# Side-chain swaps in a minibinder against an Aeromonas DsrE family protein

The target is a DsrE family protein from Aeromonas: MRPDSLCEVKTHGAGLRQSVLCIMPGRFRQSYNGPFNQESHMTQHILIIANGAPYGSESLFNALRLGIALKEEGKVDLNLFLMSDAVTAALAGQAPAEGYNLRQMLEILLAQGTRIRLCKSCTDARGITPLPLVEGIEIGTLPLLAQWTLAADKVLTF

The starting binder is: QKHLTEKQQRTYNLYKIRRNYVEKVAKEKGIKMSDEEIDKEVEKFFDFIFGEGWYAERRRELQ

Backbone model:
């Protein structure tokens, strides 16, 4: 529960409340409804930049399933930019033998309204730019990534 | 009739996306699946991503 709820304000705002804030089930932190309610009612713009190779580590898998969970929470405008080895996850022809299917996770993200773009220089360097991509994924540009970065409320890198 | 909330609509949309995929794969493999079998496959996928019990809780919310 606590993880990110570590009110970061200086423990002190009302400093001593910190000891009260570390409470058990019978006592909740209802007193902080105000600010959290505002954030939960406003659309947040989130950019995920993913670098990890598909199927070679869990980094990309974790980025994609976080994205799906964020969209499921609602009130999130999500952009996903794939760089480095992650660009290969967008290939339409991938056919993993076992385990999780990253293509389908990308397709779910697209159906949820996520915009997904690939780093062009990364696909060029890997020789895959002319290959078919998962429908809905497009090649992006550095100026677009910069615009997404500047517009985001939160930027997460995997 | 009752409108789905935004959250309920999102869950319904995810269900449809995965269901269509399961049906497509079953047809490609020549496998006939009942609605119950398809629903079970959909549940397994989402529980794998979001954690055990996730799908059942969301489905209950649609009632």
């Amino acid at each position: 529960m606590r993880p990110d709820s570590l009110c970061e304000v200086k423990t002190h705002g009302a400093g001593l409340r910190q000891s009260v804030l570390c409470i058990m089930p019978g006592r909740f932190r209802q007193s902080y409804n105000g600010p959290f309610n505002q954030e939960s009612h406003m659309t947040q713009h989130i950019l995920i930049i993913a670098n990890g190779a598909p199927y070679g580590s869990e980094s990309l898998f974790n980025a994609l399933r976080l994205g799906i969970a964020l969209k499921e929470e609602g009130k999130v405008d999500l952009n996903l930019f794939l760089m480095s080895d992650a660009v290969t996850a967008a290939l339409a022809g991938q056919a993993p033998a076992e385990g999780y299917n990253l293509r389908q996770m990308l397709e779910i993200l697209l159906a949820q309204g996520t915009r997904i773009r690939l780093c062009k220089s990364c696909t060029d360097a890997r020789g895959i730019t002319p290959l078919p991509l998962v429908e809905g994924i497009e090649i992006g540009t550095l100026p677009l990534l910069a615009q997404w970065t500047l517009a985001a409320d939160k930027v997460l890198t995997f | 009739q009752k409108h789905l909330t935004e959250k309920q609509q999102r869950t319904y949309n995810l269900y449809k996306i995965r269901r269509n995929y399961v049906e497509k794969v079953a047809k490609e493999k020549g496998i006939k699946m009942s609605d119950e079998e398809i629903d079970k496959e959909v549940e397994k996928f989402f529980d794998f991503i979001f954690g055990e019990g996730w799908y059942a809780e969301r489905r209950r919310e649609l009632q």

Every structure here, like every gain, loss or lack of change, is computed rather than measured.

## Round 1

Q: What does p.Arg10Leu/p.Phe48Val do to the starting binder?

A: The pair is predicted to be tolerated, and the starting design remains the current lead. Leu10 still touches target Glu72 but cannot make arginine's hydrogen bonds to the target backbone. Val48 only grazes target Phe61. A new salt bridge from binder Lys7 to target Glu73 may offset these losses.

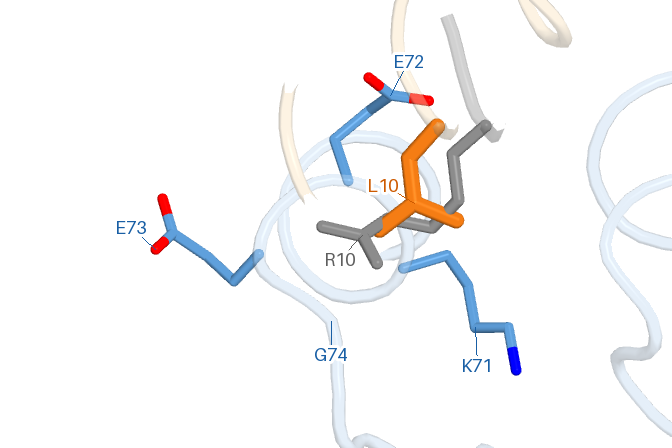
The swap p.Arg10Leu near target Glu72 and Glu73, with the old side chain gray, the new one orange and target residues blue. Here and below, any dashes link polar atoms that lie close in one sampled model; the text follows the consensus of the predictions, so the two can differ.

## Round 2

Q: How does p.Glu6Asp/p.Arg10Lys/p.Phe48Val fare?

A: Predicted affinity is about the same, so the lead stands. Asp6 loses a faint contact with target Lys75, and Lys10 hydrogen-bonds to the target backbone at Lys71 instead of Glu72 and Glu73. Val48 again makes only glancing contacts, which suggests that the ring there is dispensable.

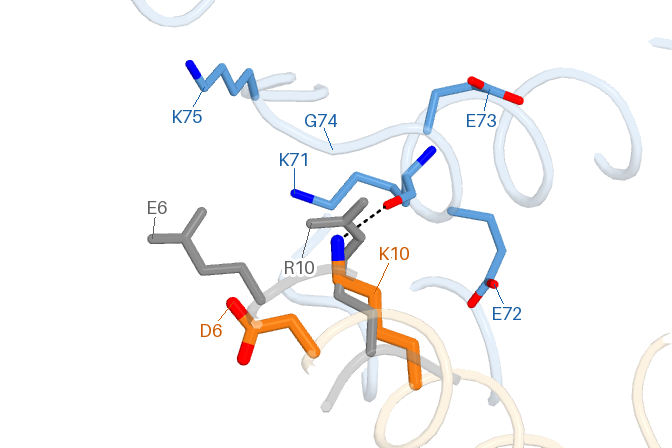
The swaps p.Glu6Asp/p.Arg10Lys beside target residues Lys71 to Lys75.

## Round 3

Q: What follows from p.Tyr21Val/p.Val25Tyr, in the binder's first helix?

A: The design is predicted to bind far better and becomes the current lead. Val21 keeps the contact with target Gln104, and Tyr25 now reaches that residue too. Salt bridges appear from binder Lys24 to target Glu107 and from binder Glu28 to target Arg103. Moving the ring one helical turn may let this stretch sit more snugly, though the swaps are not separated here.

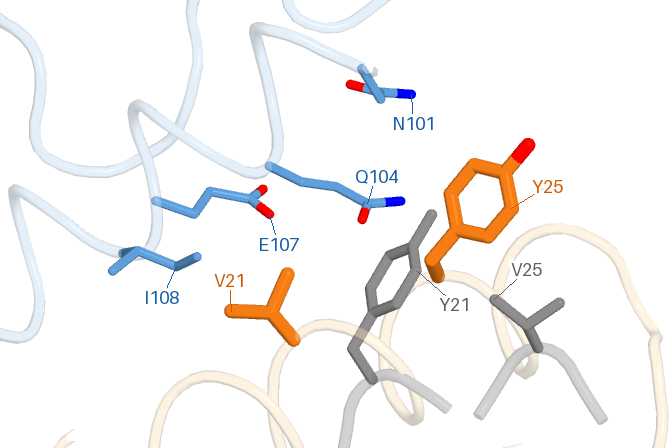
The swaps p.Tyr21Val/p.Val25Tyr with target Asn101, Gln104, Glu107 and Ile108.

## Round 4

Q: What is the effect of p.Phe45Val, in the second helix?

A: Predicted affinity is far lower, and the swap is dropped. Binder Phe45 rests against target Ile68 and Ile108, whereas the valine variant has no reliable bound position. Valine is probably too short to fill this hydrophobic space.

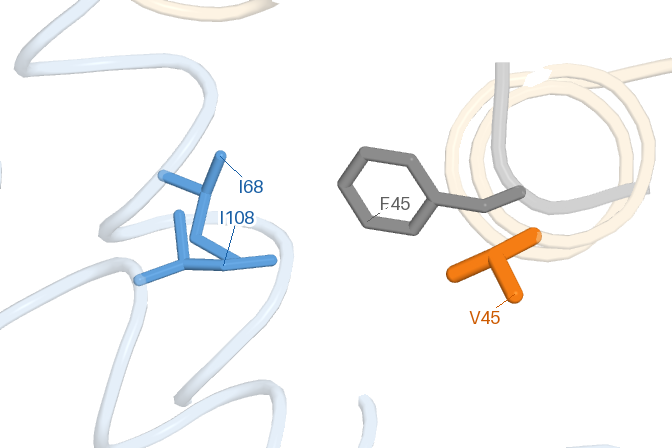
The swap p.Phe45Val with target Ile68 and Ile108.

## Round 5

Q: How does p.Ile17Val/p.Glu28Arg/p.Phe45Tyr compare with the current lead?

A: It scores far below and is discarded. In the lead, binder Ile17 meets target Ile108, Ala111 and Gln112, binder Glu28 pairs with target Arg103, and binder Phe45 lies against nonpolar side chains. The variant cannot be placed with confidence, so lost packing, reversed charge and the added hydroxyl all remain possible causes.

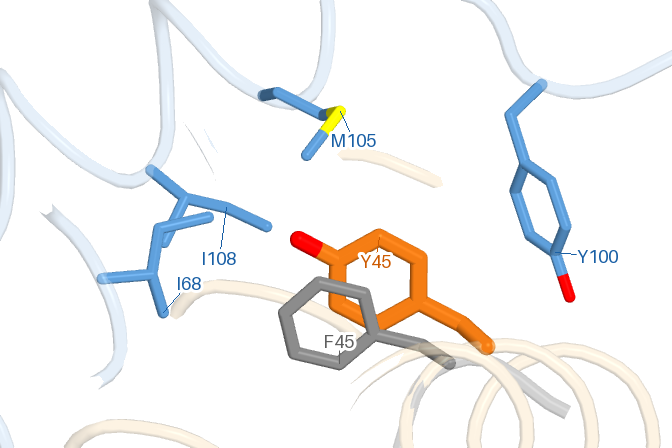
The swap p.Phe45Tyr among target Ile68, Tyr100, Met105 and Ile108.

## Round 6

Q: What happens with p.Arg18Leu/p.Val21Lys/p.Tyr25Ala?

A: The set is predicted to be very damaging and is not kept. Leu18 trades a hydrogen bond to target Gln104 for contact with target Ile108, and Ala25 no longer reaches Gln104. Lys21 gains a salt bridge to target Glu107, but binder Lys24 and Glu28 lose theirs, apparently a poor exchange.

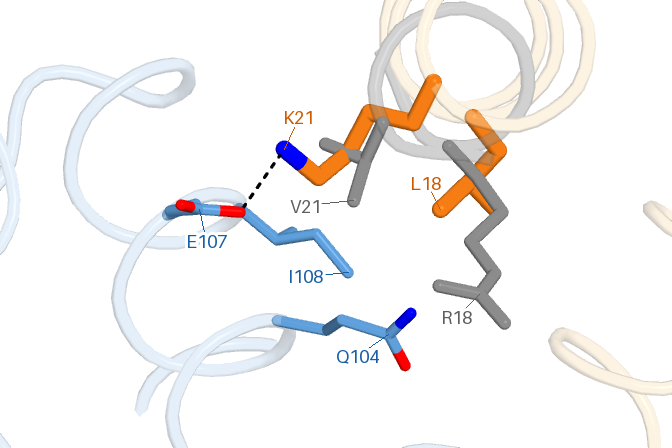
The swaps p.Arg18Leu/p.Val21Lys near target Gln104, Glu107 and Ile108.

## Round 7

Q: What does p.Phe48Gly do?

A: This variant is predicted to bind more tightly and becomes the current lead. Gly48 gives up the ring's contacts with target Phe61, Arg65 and Tyr100 but keeps the backbone hydrogen bond to Arg65. Elsewhere, binder Val21 reaches target Glu107 and binder Tyr25 hydrogen-bonds to target Asn101. Removing bulk may allow the helices to settle better.

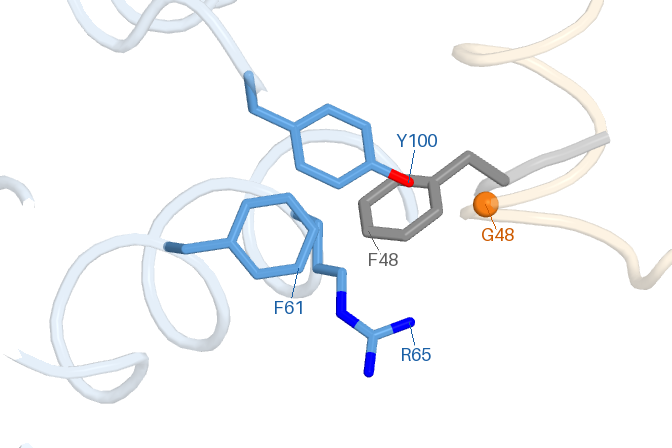
The swap p.Phe48Gly with target Phe61, Arg65 and Tyr100.

## Round 8

Q: Where does p.Leu14Phe/p.Gly48Tyr leave the design?

A: It is predicted to bind far worse, so the lead is unchanged. Phe14 extends leucine's contact with target Ile68 to Glu72 and Ile108, and Tyr48 lies against target Phe61 and Tyr100. However, binder Val21 loses some packing and Tyr25 its hydrogen bond. The larger rings may gain local contact at the expense of the fit elsewhere.

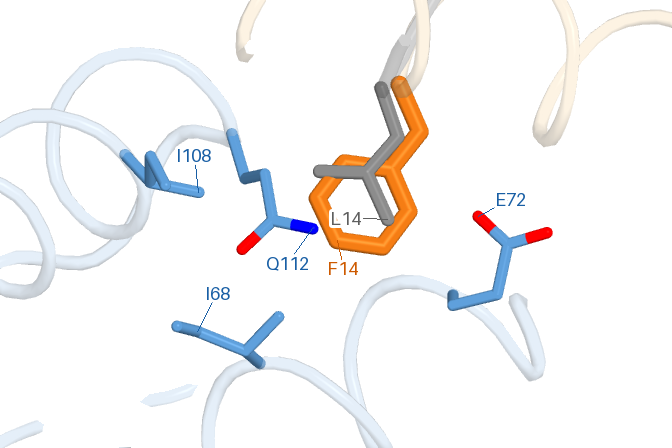
The swap p.Leu14Phe among target Ile68, Glu72, Ile108 and Gln112.

## Round 9

Q: What comes of p.Leu4Tyr/p.Phe50Leu/p.Arg58Lys?

A: The combination is predicted to be advantageous, and all three swaps enter the current lead. Binder positions 4 and 58 make no lasting target contact before or after. Leu50 touches target Ala69 where phenylalanine touched Glu72, while binder Phe45 gains target Tyr100 and Met105. This repacking is a plausible cause, but no swap is tested alone.

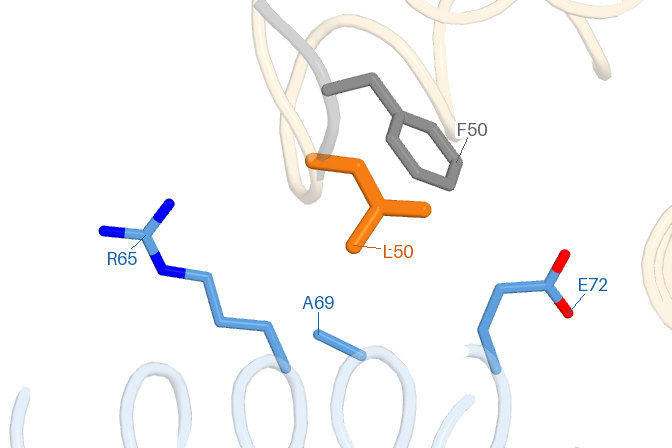
The swap p.Phe50Leu near target Arg65, Ala69 and Glu72.

## Round 10

Q: How does the binder respond to p.Gln9Glu/p.Val21Tyr/p.Ala56Ser?

A: Predicted affinity is much lower, and the lead stays. Binder positions 9 and 56 remain off the interface. Tyr21 adds a hydrogen bond to target Gln104, but the binder shifts, parting its Leu14 from target Ile68 and its Lys24 from target Glu107.

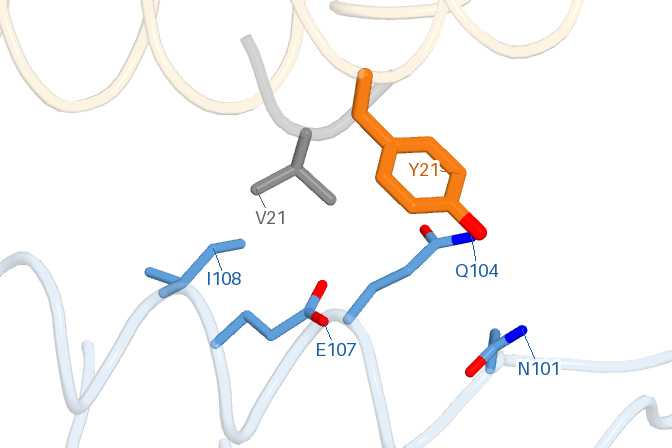
The swap p.Val21Tyr with target Asn101, Gln104, Glu107 and Ile108.

## Round 11

Q: What does the charge reversal p.Glu28Lys do?

A: The variant is predicted to bind more weakly and is set aside. Binder Glu28 forms a salt bridge with target Arg103, whereas lysine puts a positive charge beside that arginine. Turning attraction into repulsion is the likely cost.

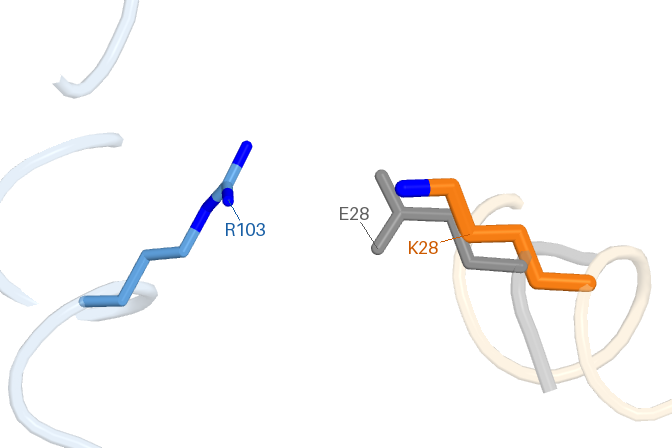
The swap p.Glu28Lys beside target Arg103.

## Round 12

Q: What does p.Val21Tyr do on its own?

A: It scores far below the current lead, so valine stays. Tyr21 again hydrogen-bonds to target Gln104, but binder Tyr25 loses its contact with that residue and binder Lys24 its bridge to target Glu107. The ring seems to crowd out its neighbours, which could by itself account for round 10.

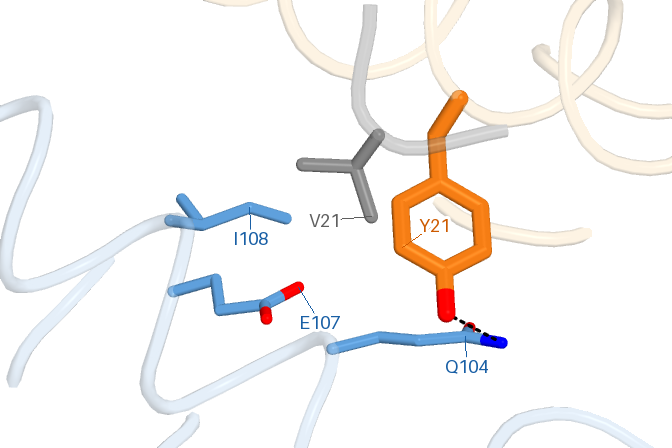
The swap p.Val21Tyr near target Gln104, Glu107 and Ile108.

## Round 13

Q: What is the result of p.Lys24Tyr/p.Tyr25Thr/p.Ile49Val?

A: The design is predicted to bind much more weakly and is dropped. Tyr24 cannot keep the salt bridge to target Glu107, and Thr25 replaces packing against target Gln104 with a hydrogen bond. The shorter Val49 gains target Met105 but loses Phe61 and Ile68. Any of these changes could contribute.

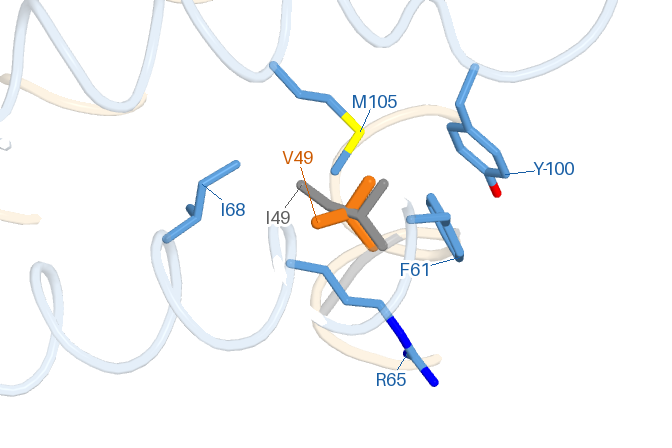
The swap p.Ile49Val with target Phe61, Arg65, Ile68, Tyr100 and Met105, the old binder overlaid on the new pose.

## Round 14

Q: How does p.Tyr25Leu/p.Phe45Leu turn out?

A: The pair is predicted to be strongly damaging, and neither swap is retained. Leu25 merely brushes target Gln104, while Leu45 meets target Gln104 and Ile108 but loses Tyr100 and Met105. The binder moves, and its Arg10 loses its hydrogen bonds to the target backbone. Hydrophobicity without the ring's shape seems insufficient at one or both positions.

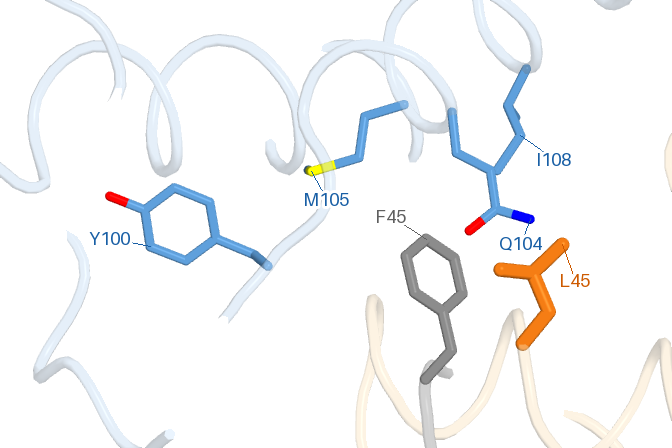
The swap p.Phe45Leu among target Tyr100, Gln104, Met105 and Ile108.

## Round 15

Q: What happens when p.Val21Tyr/p.Gly48Phe brings back two starting residues?

A: The variant scores far below the current lead and is not kept. Phe48 regains target Phe61 and Tyr100, and Tyr21 hydrogen-bonds to target Asn101. Yet binder Arg18 loses its bond to target Gln104, and binder Lys24 its salt bridge. Given round 12, Tyr21 alone could explain the drop.

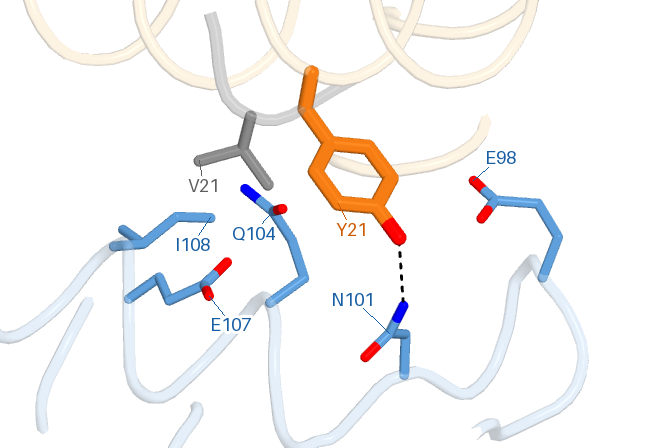
The swap p.Val21Tyr with target Asn101, Gln104 and Glu107.

## Round 16

Q: What is the effect of p.Arg10Glu/p.Ile17Tyr/p.Lys29Leu?

A: Predicted affinity is far lower, and the lead holds. No dependable complex emerges, so only the old contacts offer clues. Glu10 would bring negative charge near target Glu72 and Glu73, and Tyr17 may be too large for the spot against target Ile108 and Ala111. Binder Lys29 has no steady contact to lose.

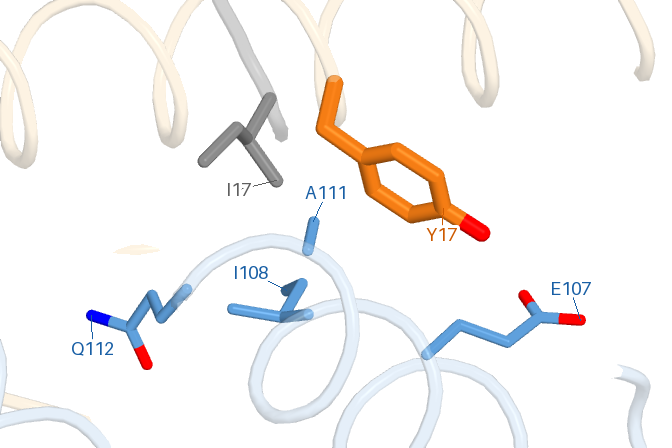
The swap p.Ile17Tyr near target Glu107, Ile108, Ala111 and Gln112.

## Round 17

Q: How does p.Leu14Ala/p.Tyr25Arg/p.Gly48Met fare?

A: It is predicted to bind far worse and is discarded. The swaps remove the leucine touching target Ile68 and Glu72 and the ring against target Gln104, while adding bulk at binder position 48. With no trustworthy bound structure, their shares cannot be judged.

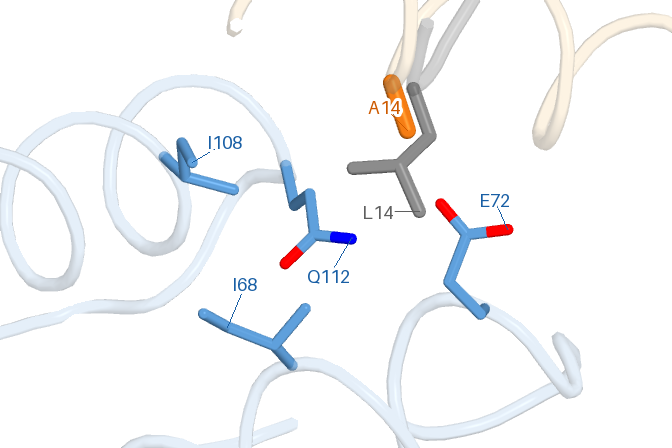
The swap p.Leu14Ala with target Ile68, Glu72, Ile108 and Gln112.

## Round 18

Q: What follows from p.Leu14Pro/p.Glu28Asp?

A: These swaps are predicted to be highly damaging and are dropped. The binder's placement is uncertain. Proline probably disturbs the first helix as well as removing leucine's packing, and the shorter Asp28 may reach target Arg103 less easily.

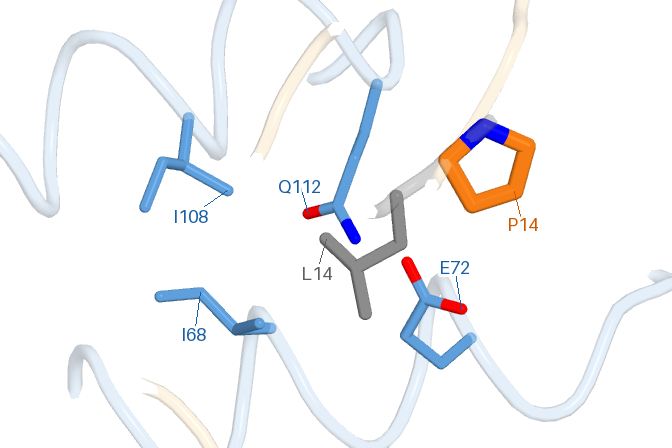
The swap p.Leu14Pro near target Ile68, Glu72, Ile108 and Gln112.

## Round 19

Q: What does p.Phe45Tyr do by itself?

A: Predicted affinity is much lower, so phenylalanine stays. Tyr45 keeps target Tyr100 and Ile108 but loses Met105. The binder shifts, and its Ile49 no longer nestles against target Arg65 and Ile68. The added hydroxyl probably fits poorly in this largely nonpolar site.

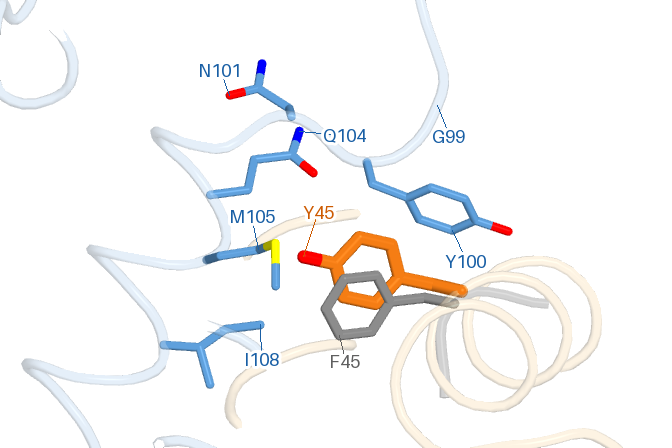
The swap p.Phe45Tyr among target Tyr100, Gln104, Met105 and Ile108.

## What this target wants from a binder

The best design comes from round 9 and is predicted to bind far better than the start. It carries p.Leu4Tyr/p.Tyr21Val/p.Val25Tyr/p.Phe48Gly/p.Phe50Leu/p.Arg58Lys.

Its sequence is: QKHYTEKQQRTYNLYKIRRNVVEKYAKEKGIKMSDEEIDKEVEKFFDGILGEGWYAEKRRELQ

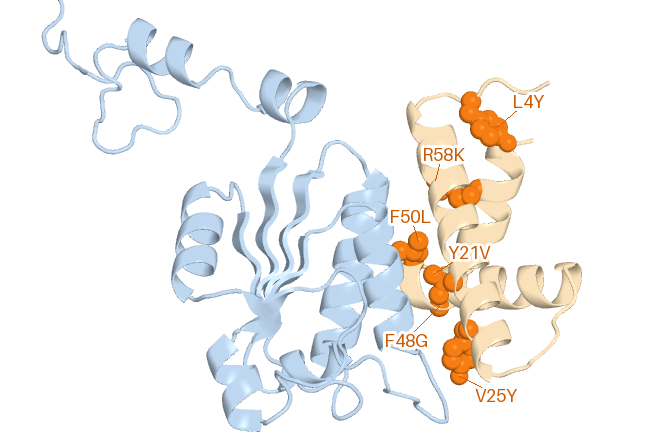
The whole final complex, with the target pale blue, the binder pale orange and side chains that differ from the start as orange spheres.

The predictions favor a hydrophobic centre built on binder Phe45, against target Tyr100, Met105 and Ile108. Around it, the binder's aliphatic Leu14, Ile17, Ile49 and Leu50 cover target residues including Phe61, Ile68, Ala69 and Ala111, although these positions are only changed in combinations.

At target Gln104, the favored binder arrangement is a small Val21, an aromatic Tyr25 and a hydrogen bond from Arg18. Complementary charges lie alongside, with binder Glu28 facing target Arg103 and binder Lys24 facing target Glu107. Binder Arg10, Thr11 and Trp54 meet target Glu72, though Arg10 appears replaceable by leucine or lysine in the starting design. At binder position 48, glycine is favored over phenylalanine.

The predictions argue most clearly against valine or tyrosine at binder position 45, tyrosine at 21 and lysine at 28. They also discourage gaining a local contact at the price of the packing and salt bridges around it.